# Nanobody substitutions against a YolD-like protein

The target is a YolD-like family protein from Bacillaceae, possibly a single domain of it. Its binding site is largely helical, mixing hydrophobic and acidic side chains, with contributions from strands and loops.

Target sequence: MIRDRGLKKWKGFFMPEHISMLNKCYVDGKKLKKPVIDEQEFEEIGVIVMESLNYLVQIKLTVWQEGYFKYHSGVVSKVDQLMKYILLEIEGRNERIMIGNITGAERI

Starting nanobody (VHH): QLQLQESGPGLVKPSETLSLTCTVSGGSVSDGRYHWGWIRQPPGKGLEWIGHINYNGYTKYNPSLENRVTISVDTSKNQFSLKLSSVTAADTAVYYCARFFLSWASGVEVDDRGQGTLVTVSS

Modelled complex:
């Protein structure tokens, strides 16, 4: 029996939850102003992150953390779609970065 | 409408190189959102991912094949190709070219593929 082990069955799931996560990136005005990124910008960040994961290329991430933008450069070693974080390998150490805090990505 | 069409010899002798080309129409191999690659299905077995390439020429290969596989892209012809060296009867399979989307939210997706072409390795 020939089995299609899921190559065709992976399309499109989790997309509505993904969009909902983006909408939760803003914060009340009296505390911190977290940048809001639109769906197109979020997809572009994802393309760059997944390129790093698959081809082991270095990228630079802009991360919003507690009122500040931080920059992290490294190679993505894991994307956890269920728990919504990535691991970025920086000088042999993995840095856990929440997907909802990533506001930019660029190739180095 | 995106279309992918495999072409190449259907019969290859043992120890020779299997060579296939995929011609893309209705889309571009230079589109940085997508990756282009190959999947095969040996008779009576499941699908086996071979590898893929992006528009910049970065490749990722199935570790079981990586020492025999080369995937390349020709943006001027809107084509990408597979070369699998030193073939044996175990490499007999239906070969598909495919467009992949690597989503960080939904994982790896085969976005489209060709109809497949049977390649038989035989004396």
């Amino acid at each position: 029996m020939i089995r299609d082990r899921g190559l065709k069955k992976w399309k499109g799931f989790f997309m509505p939850e993904h969009i909902s996560m983006l909408n939760k990136c803003y914060v009340d005005g009296k505390k911190l102003k977290k940048p809001v990124i639109d769906e197109q910008e979020f997809e572009e960040i994802g393309v760059i992150v997944m390129e790093s994961l698959n081809y082991l290329v270095q990228i630079k991430l802009t991360v919003w953390q507690e009122g500040y933008f931080k920059y992290h450069s490294g190679v993505v070693s894991k994307v956890d779609q269920l728990m919504k974080y990535i691991l970025l390998e920086i000088e042999g150490r993995n840095e856990r970065i929440m997907i909802g805090n990533i506001t930019g990505a660029e190739r180095i | 409408q995106l279309q992918l069409q495999e072409s190449g010899p259907g019969l290859v002798k043992p120890s020779e190189t299997l060579s296939l080309t995929c011609t893309v129409s209705g889309g571009s191999v230079s589109d940085g959102r997508y990756h282009w690659g190959w999947i095969r299905q040996p008779p009576g077995k499941g699908l086996e991912w071979i590898g893929h390439i992006n528009y910049n020429g970065y490749t990722k290969y199935n570790p079981s094949l990586e020492n025999r596989v080369t995937i390349s892209v020709d943006t001027s012809k809107n084509q990408f190709s597979l070369k699998l060296s030193s073939v044996t009867a175990a490499d007999t399979a239906v070969y598909y070219c495919a467009r992949f989307f690597l989503s960080w939210a939904s994982g790896v997706e085969v976005d489209d593929r060709g109809q497949g072409t049977l390649v038989t390795v035989s004396s």

Numbering is sequential along each chain and follows no antibody scheme. All structures and outcomes are computed rather than measured, with each effect judged by comparing predicted interfaces.

At the start, binder H35 in CDR1 and H52, N54, Y58 and K60 in CDR2 gather around target Y55. In CDR3, binder L102 rests against target M50 and N54, while binder W104 covers target F42, I45, G46, V49, M50 and I99. Each variant is made from, and compared with, the best design so far, called the template.

## Variant 1: F101R+A105T

The CDR3 pair F101R+A105T is predicted to strengthen binding. Binder F101 grazes target E43, whereas R101 finds no consistent partner here. Binder position 105 trades a faint contact with target Q81 for packing against F42, and the pose shifts. This comparison cannot apportion the credit, and both substitutions enter the template.

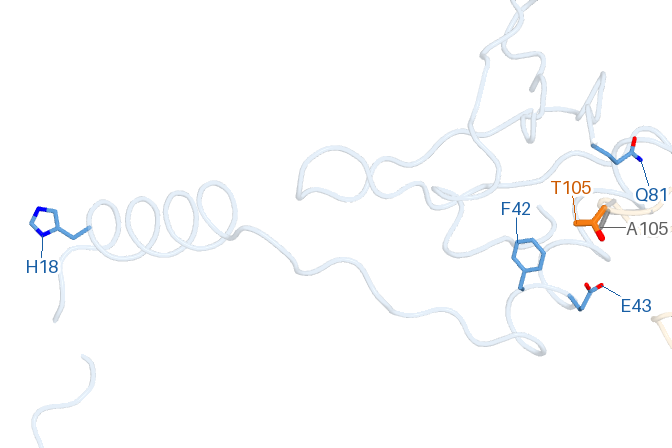
A105T near target H18, F42, E43 and Q81, with the old side chain gray, the new one orange and target residues blue. In every panel, a dashed line is a polar contact in that particular model; only those that persist from model to model count as bonds in the text.

## Variant 2: Y58T

Y58T in CDR2 brings a large predicted loss. The template's tyrosine lies against target E51, Y55 and V57, and a short threonine probably cannot span that surface. The variant cannot be placed reliably on the target, so its contacts are unknown. Y58 stays.

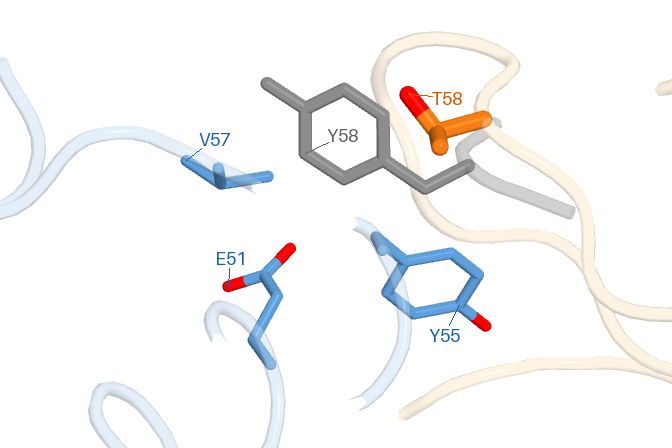
Y58T with target E51, Y55 and V57.

## Variant 3: T105F

T105F underperforms in silico. Both side chains contact target F42, so the contacts alone do not explain the result. The binder changes position, perhaps to accommodate the larger ring, and the template keeps threonine.

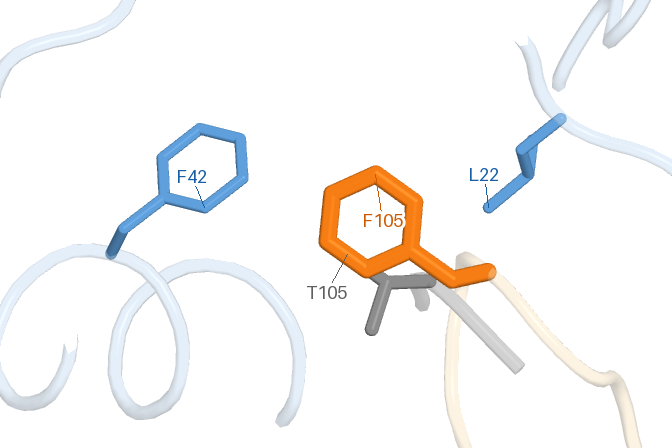
T105F beside target L22 and F42, with the old binder superimposed on the new pose.

## Variant 4: H35A

In CDR1, H35A gives a predicted gain. Histidine packs against target Y55 and hydrogen-bonds to it, while alanine hardly reaches it. However, binder L102 now meets that tyrosine. One reading is that histidine fits this space poorly despite its hydrogen bond. A35 is carried forward.

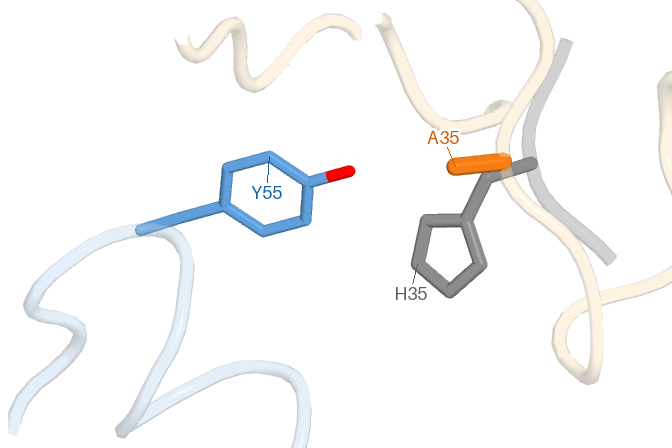
H35A next to target Y55.

## Variant 5: T105A

The reversion T105A is predicted to weaken binding sharply. Packing against target F42 gives way to a glancing contact with Q81. As the pose moves, binder N56 loses a hydrogen bond to target E51, and binder L102 leaves target Y55. Threonine, which is retained, may therefore help seat the whole nanobody, with alanine too small and phenylalanine too large.

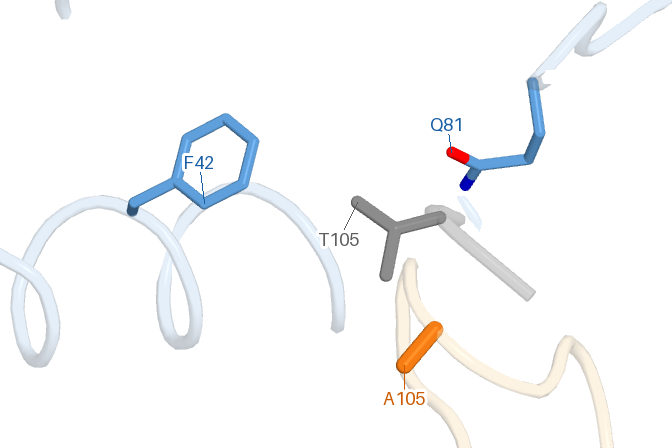
T105A with target F42 and Q81.

## Variant 6: T59I+K60Y

T59I+K60Y in CDR2 underperforms by a wide margin in silico. In the template, binder T59 only brushes target Y55, while binder K60 lies along target N54 and Y55. The variant has no dependable modelled pose, and neither substitution can be blamed individually. Both are dropped.

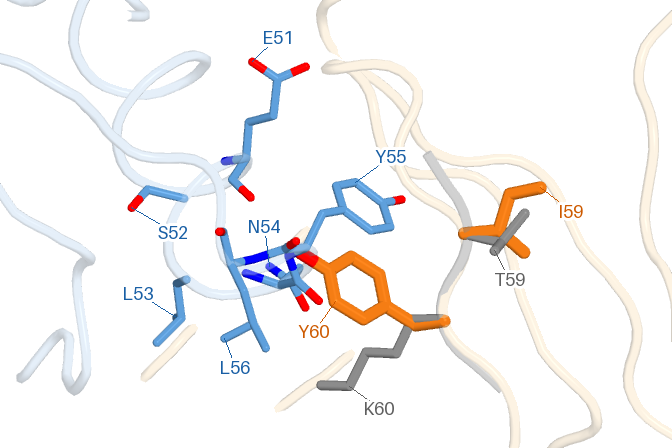
T59I+K60Y overlaid on the earlier design's pose, near target E51, N54, Y55 and their neighbours.

## Variant 7: F100I

F100I in CDR3 outperforms the template in silico. Neither side chain makes a consistent target contact, and packing is lost between binder K60 and target N54 and between binder L102 and target Y55. The contacts do not explain the gain, although an effect on loop shape is possible. I100 joins the template.

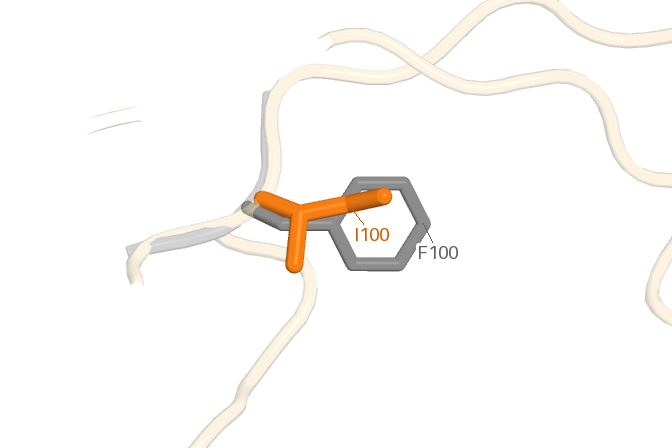
F100I, with no target residue near enough to be drawn.

## Variant 8: Y58E

A predicted loss follows from Y58E. Glutamate still reaches target Y55 and V57 and forms a salt bridge with target R107. Binder K60 also gains contact with target N54, including a hydrogen bond, and binder L102 meets target M50.

Target E51, however, loses its packing with position 58 and its hydrogen bonds from binder N54 and N56. A negative charge near E51 may cost more than the new contacts repay. The template keeps Y58.

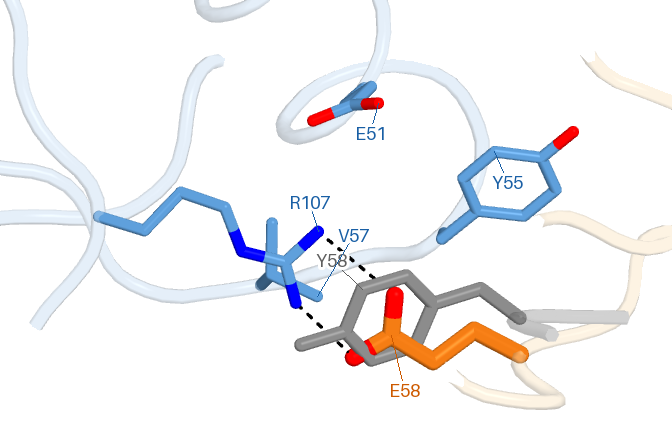
Y58E among target E51, Y55, V57 and R107.

## Variant 9: N56Y

N56Y in CDR2 is predicted to weaken binding greatly. Asparagine hydrogen-bonds to target E51, whereas tyrosine leans on target R107 in an altered pose. E51 also loses its hydrogen bond from binder N54 and its packing with binder Y58. New packing by binder K60 and L102, on target N54 and Y55 respectively, apparently cannot offset this disruption. N56 remains.

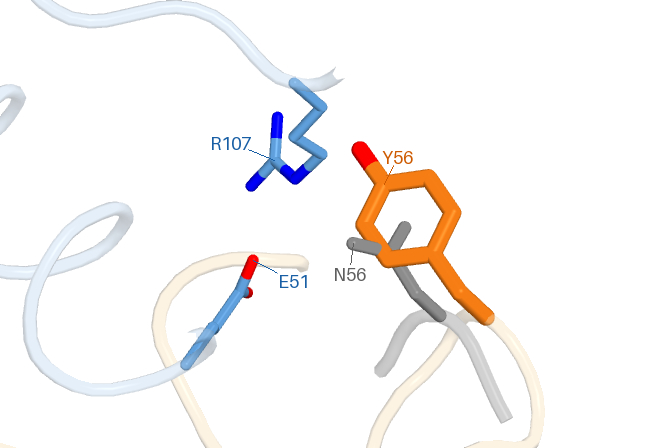
N56Y with target E51 and R107.

## Variant 10: R101M

With R101M, the design underperforms in silico. In the current template, binder R101 forms a salt bridge with target E43, while neutral methionine has no lasting partner. The charge pair seems to matter, since the loss comes despite added packing by binder K60 and L102 and a backbone hydrogen bond between binder W104 and target Q81. R101 is kept.

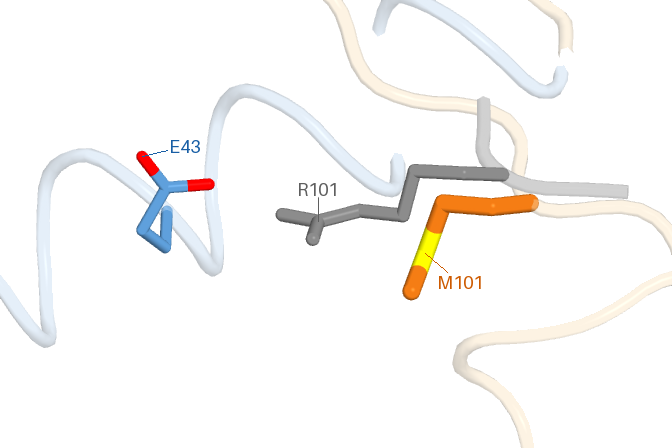
R101M beside target E43.

## Variant 11: R33H+S106H

R33H+S106H, spanning CDR1 and CDR3, produces a predicted loss. Binder R33 packs against target E43 and forms a salt bridge with it, whereas H33 contacts target V47. Binder position 106 only skims target Q81 either way. The pose shifts, and binder L102 gains target Y55. The missing salt bridge is a plausible cause, but the substitutions are not tested separately. Neither is adopted.

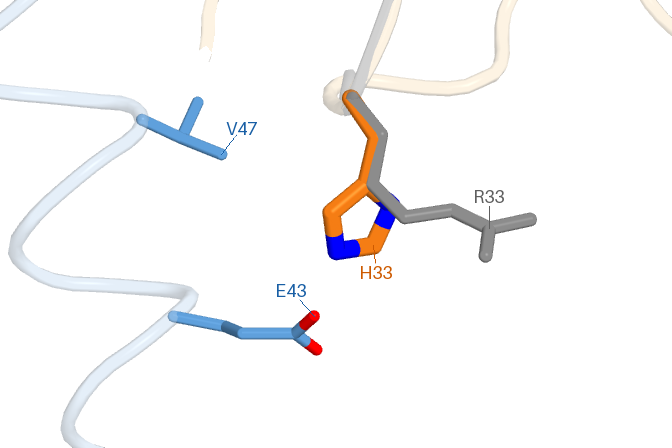
R33H near target E43 and V47, with the old binder superimposed on the new pose.

## Variant 12: Y58W

Y58W is predicted to weaken binding. Tryptophan touches the same target residues as tyrosine, namely E51, Y55 and V57, but the pose changes. As with Y58E, binder K60 and L102 gain contacts while binder N54 and N56 lose their hydrogen bonds to target E51. Tyrosine stays, and seems best shaped to cover this surface without disturbing its neighbours.

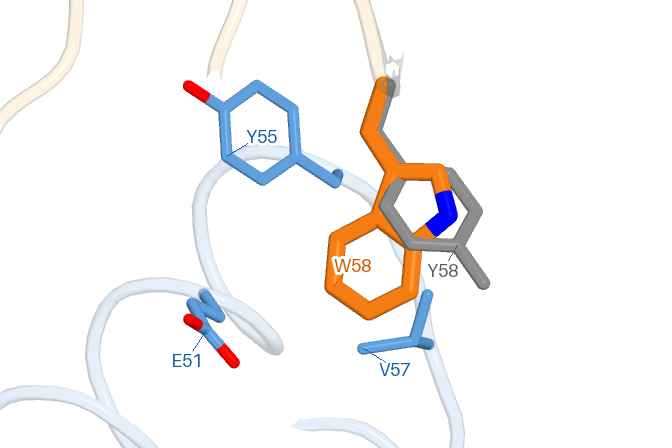
Y58W with target E51, Y55 and V57, the old binder overlaid on the new pose.

## Variant 13: A35Q

A35Q outperforms the template in silico. Where alanine scarcely reaches target Y55, glutamine packs against it and hydrogen-bonds to target E51. Its flexible amide side chain may suit this space better than either a methyl group or histidine's rigid ring.

The pose adjusts as well. Binder G32 gains a backbone hydrogen bond to target R107, binder H52 meets target N54, and binder N54 packs against target E51. Binder N56 and Y58 give up their contacts with E51. Q35 is carried forward.

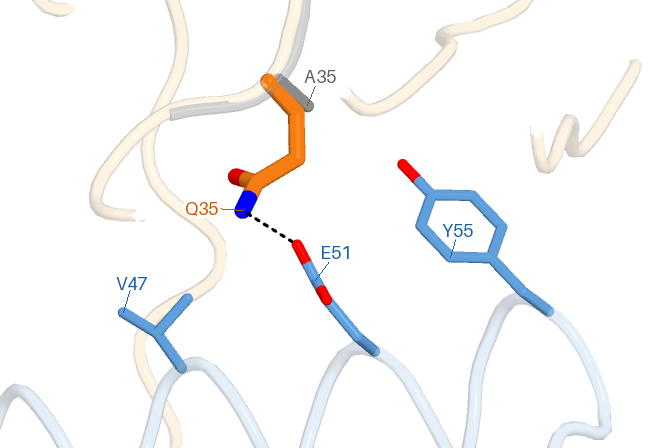
A35Q near target V47, E51 and Y55, with the old binder placed on the new pose.

## Variant 14: T105F+D112Y

The CDR3 combination T105F+D112Y yields a predicted loss. Binder T105 now sits only lightly against target F42, E43 and Q81. F105 packs against target F13, F42 and Q81 and adds a backbone hydrogen bond to Q81, while binder position 112 has no stable target contact in either form. These richer contacts leave the loss unexplained. It agrees with T105F alone, but D112Y may contribute, and both are set aside.

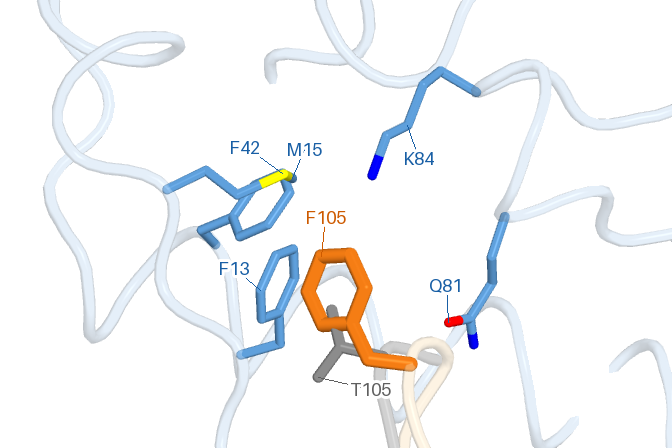
T105F among target F13, M15, F42, Q81 and K84, with the old binder overlaid on the new pose.

## Variant 15: R33W

R33W is predicted to strengthen binding. In this template, binder R33 no longer pairs with target E43 and merely grazes V47. Tryptophan spreads across target E43, E44 and V47, probably laying its broad ring on the valine and the nonpolar stems of the glutamates. W33 enters the template.

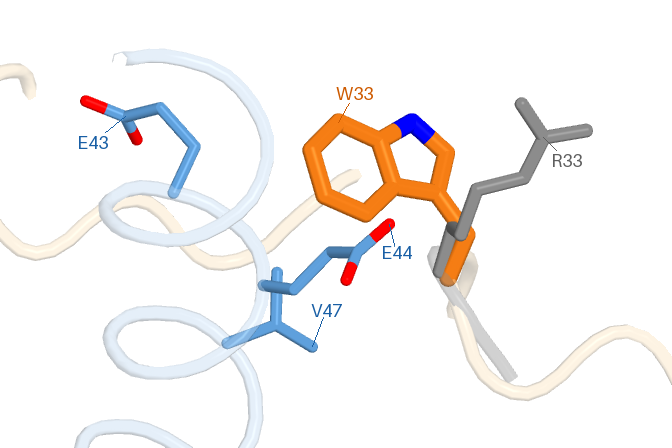
R33W with target E43, E44 and V47.

## Variant 16: N54I

N54I in the binder's CDR2 causes a large predicted loss. Isoleucine preserves packing against target E51 and Y55 but cannot donate asparagine's hydrogen bond to E51. It probably leaves that carboxylate partly covered and short of a polar partner. Binder N54 is retained.

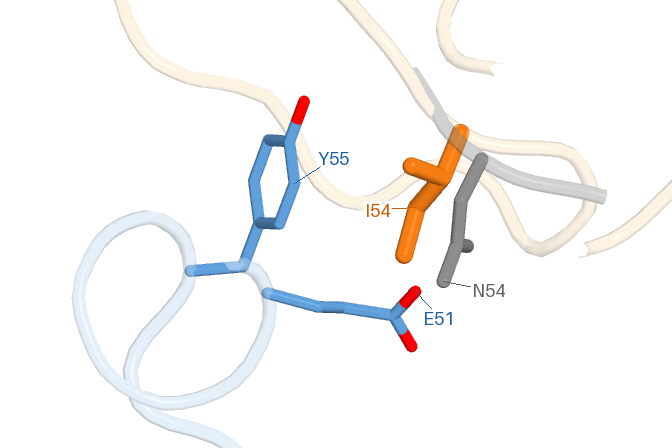
N54I beside target E51 and Y55.

## The final design

The best design is variant 15, which carries R33W+H35Q+F100I+F101R+A105T relative to the start. It far outperforms the starting nanobody in silico, and its interface is predicted with confidence.

Final sequence: QLQLQESGPGLVKPSETLSLTCTVSGGSVSDGWYQWGWIRQPPGKGLEWIGHINYNGYTKYNPSLENRVTISVDTSKNQFSLKLSSVTAADTAVYYCARIRLSWTSGVEVDDRGQGTLVTVSS

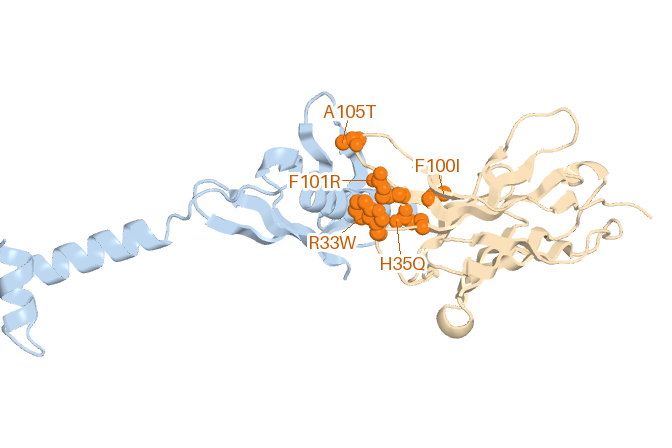
The final complex, with the target pale blue, the binder pale orange and side chains that differ from the start as orange spheres.

## What this target wants from a binder

The predictions favor neutral hydrogen-bond donors around target E51, supplied by binder Q35 and N54. They also favor close packing around target Y55, where those residues are joined by binder H52, Y58, K60 and L102. At binder position 58, tyrosine is preferred to the shorter, acidic and larger alternatives tried.

Near target E43 and V47, the favored arrangement is a positive charge at binder position 101 and a broad aromatic ring at 33. Binder W104 covers the hydrophobic patch around target F42 and M50 in both the starting and final designs, although no variant tests it. Beside it, position 105 does best with modestly sized threonine. Isoleucine is preferred to phenylalanine at binder position 100, for reasons the contacts do not reveal.

The predictions argue against a hydrophobic replacement for binder N54, a bulky ring at 56 or 105, alanine at 105, loss of the charge at 101, and the pair T59I+K60Y. Extra contacts alone are a poor guide, since several variants gain them and still underperform in silico, often while depriving target E51 of its hydrogen bonds.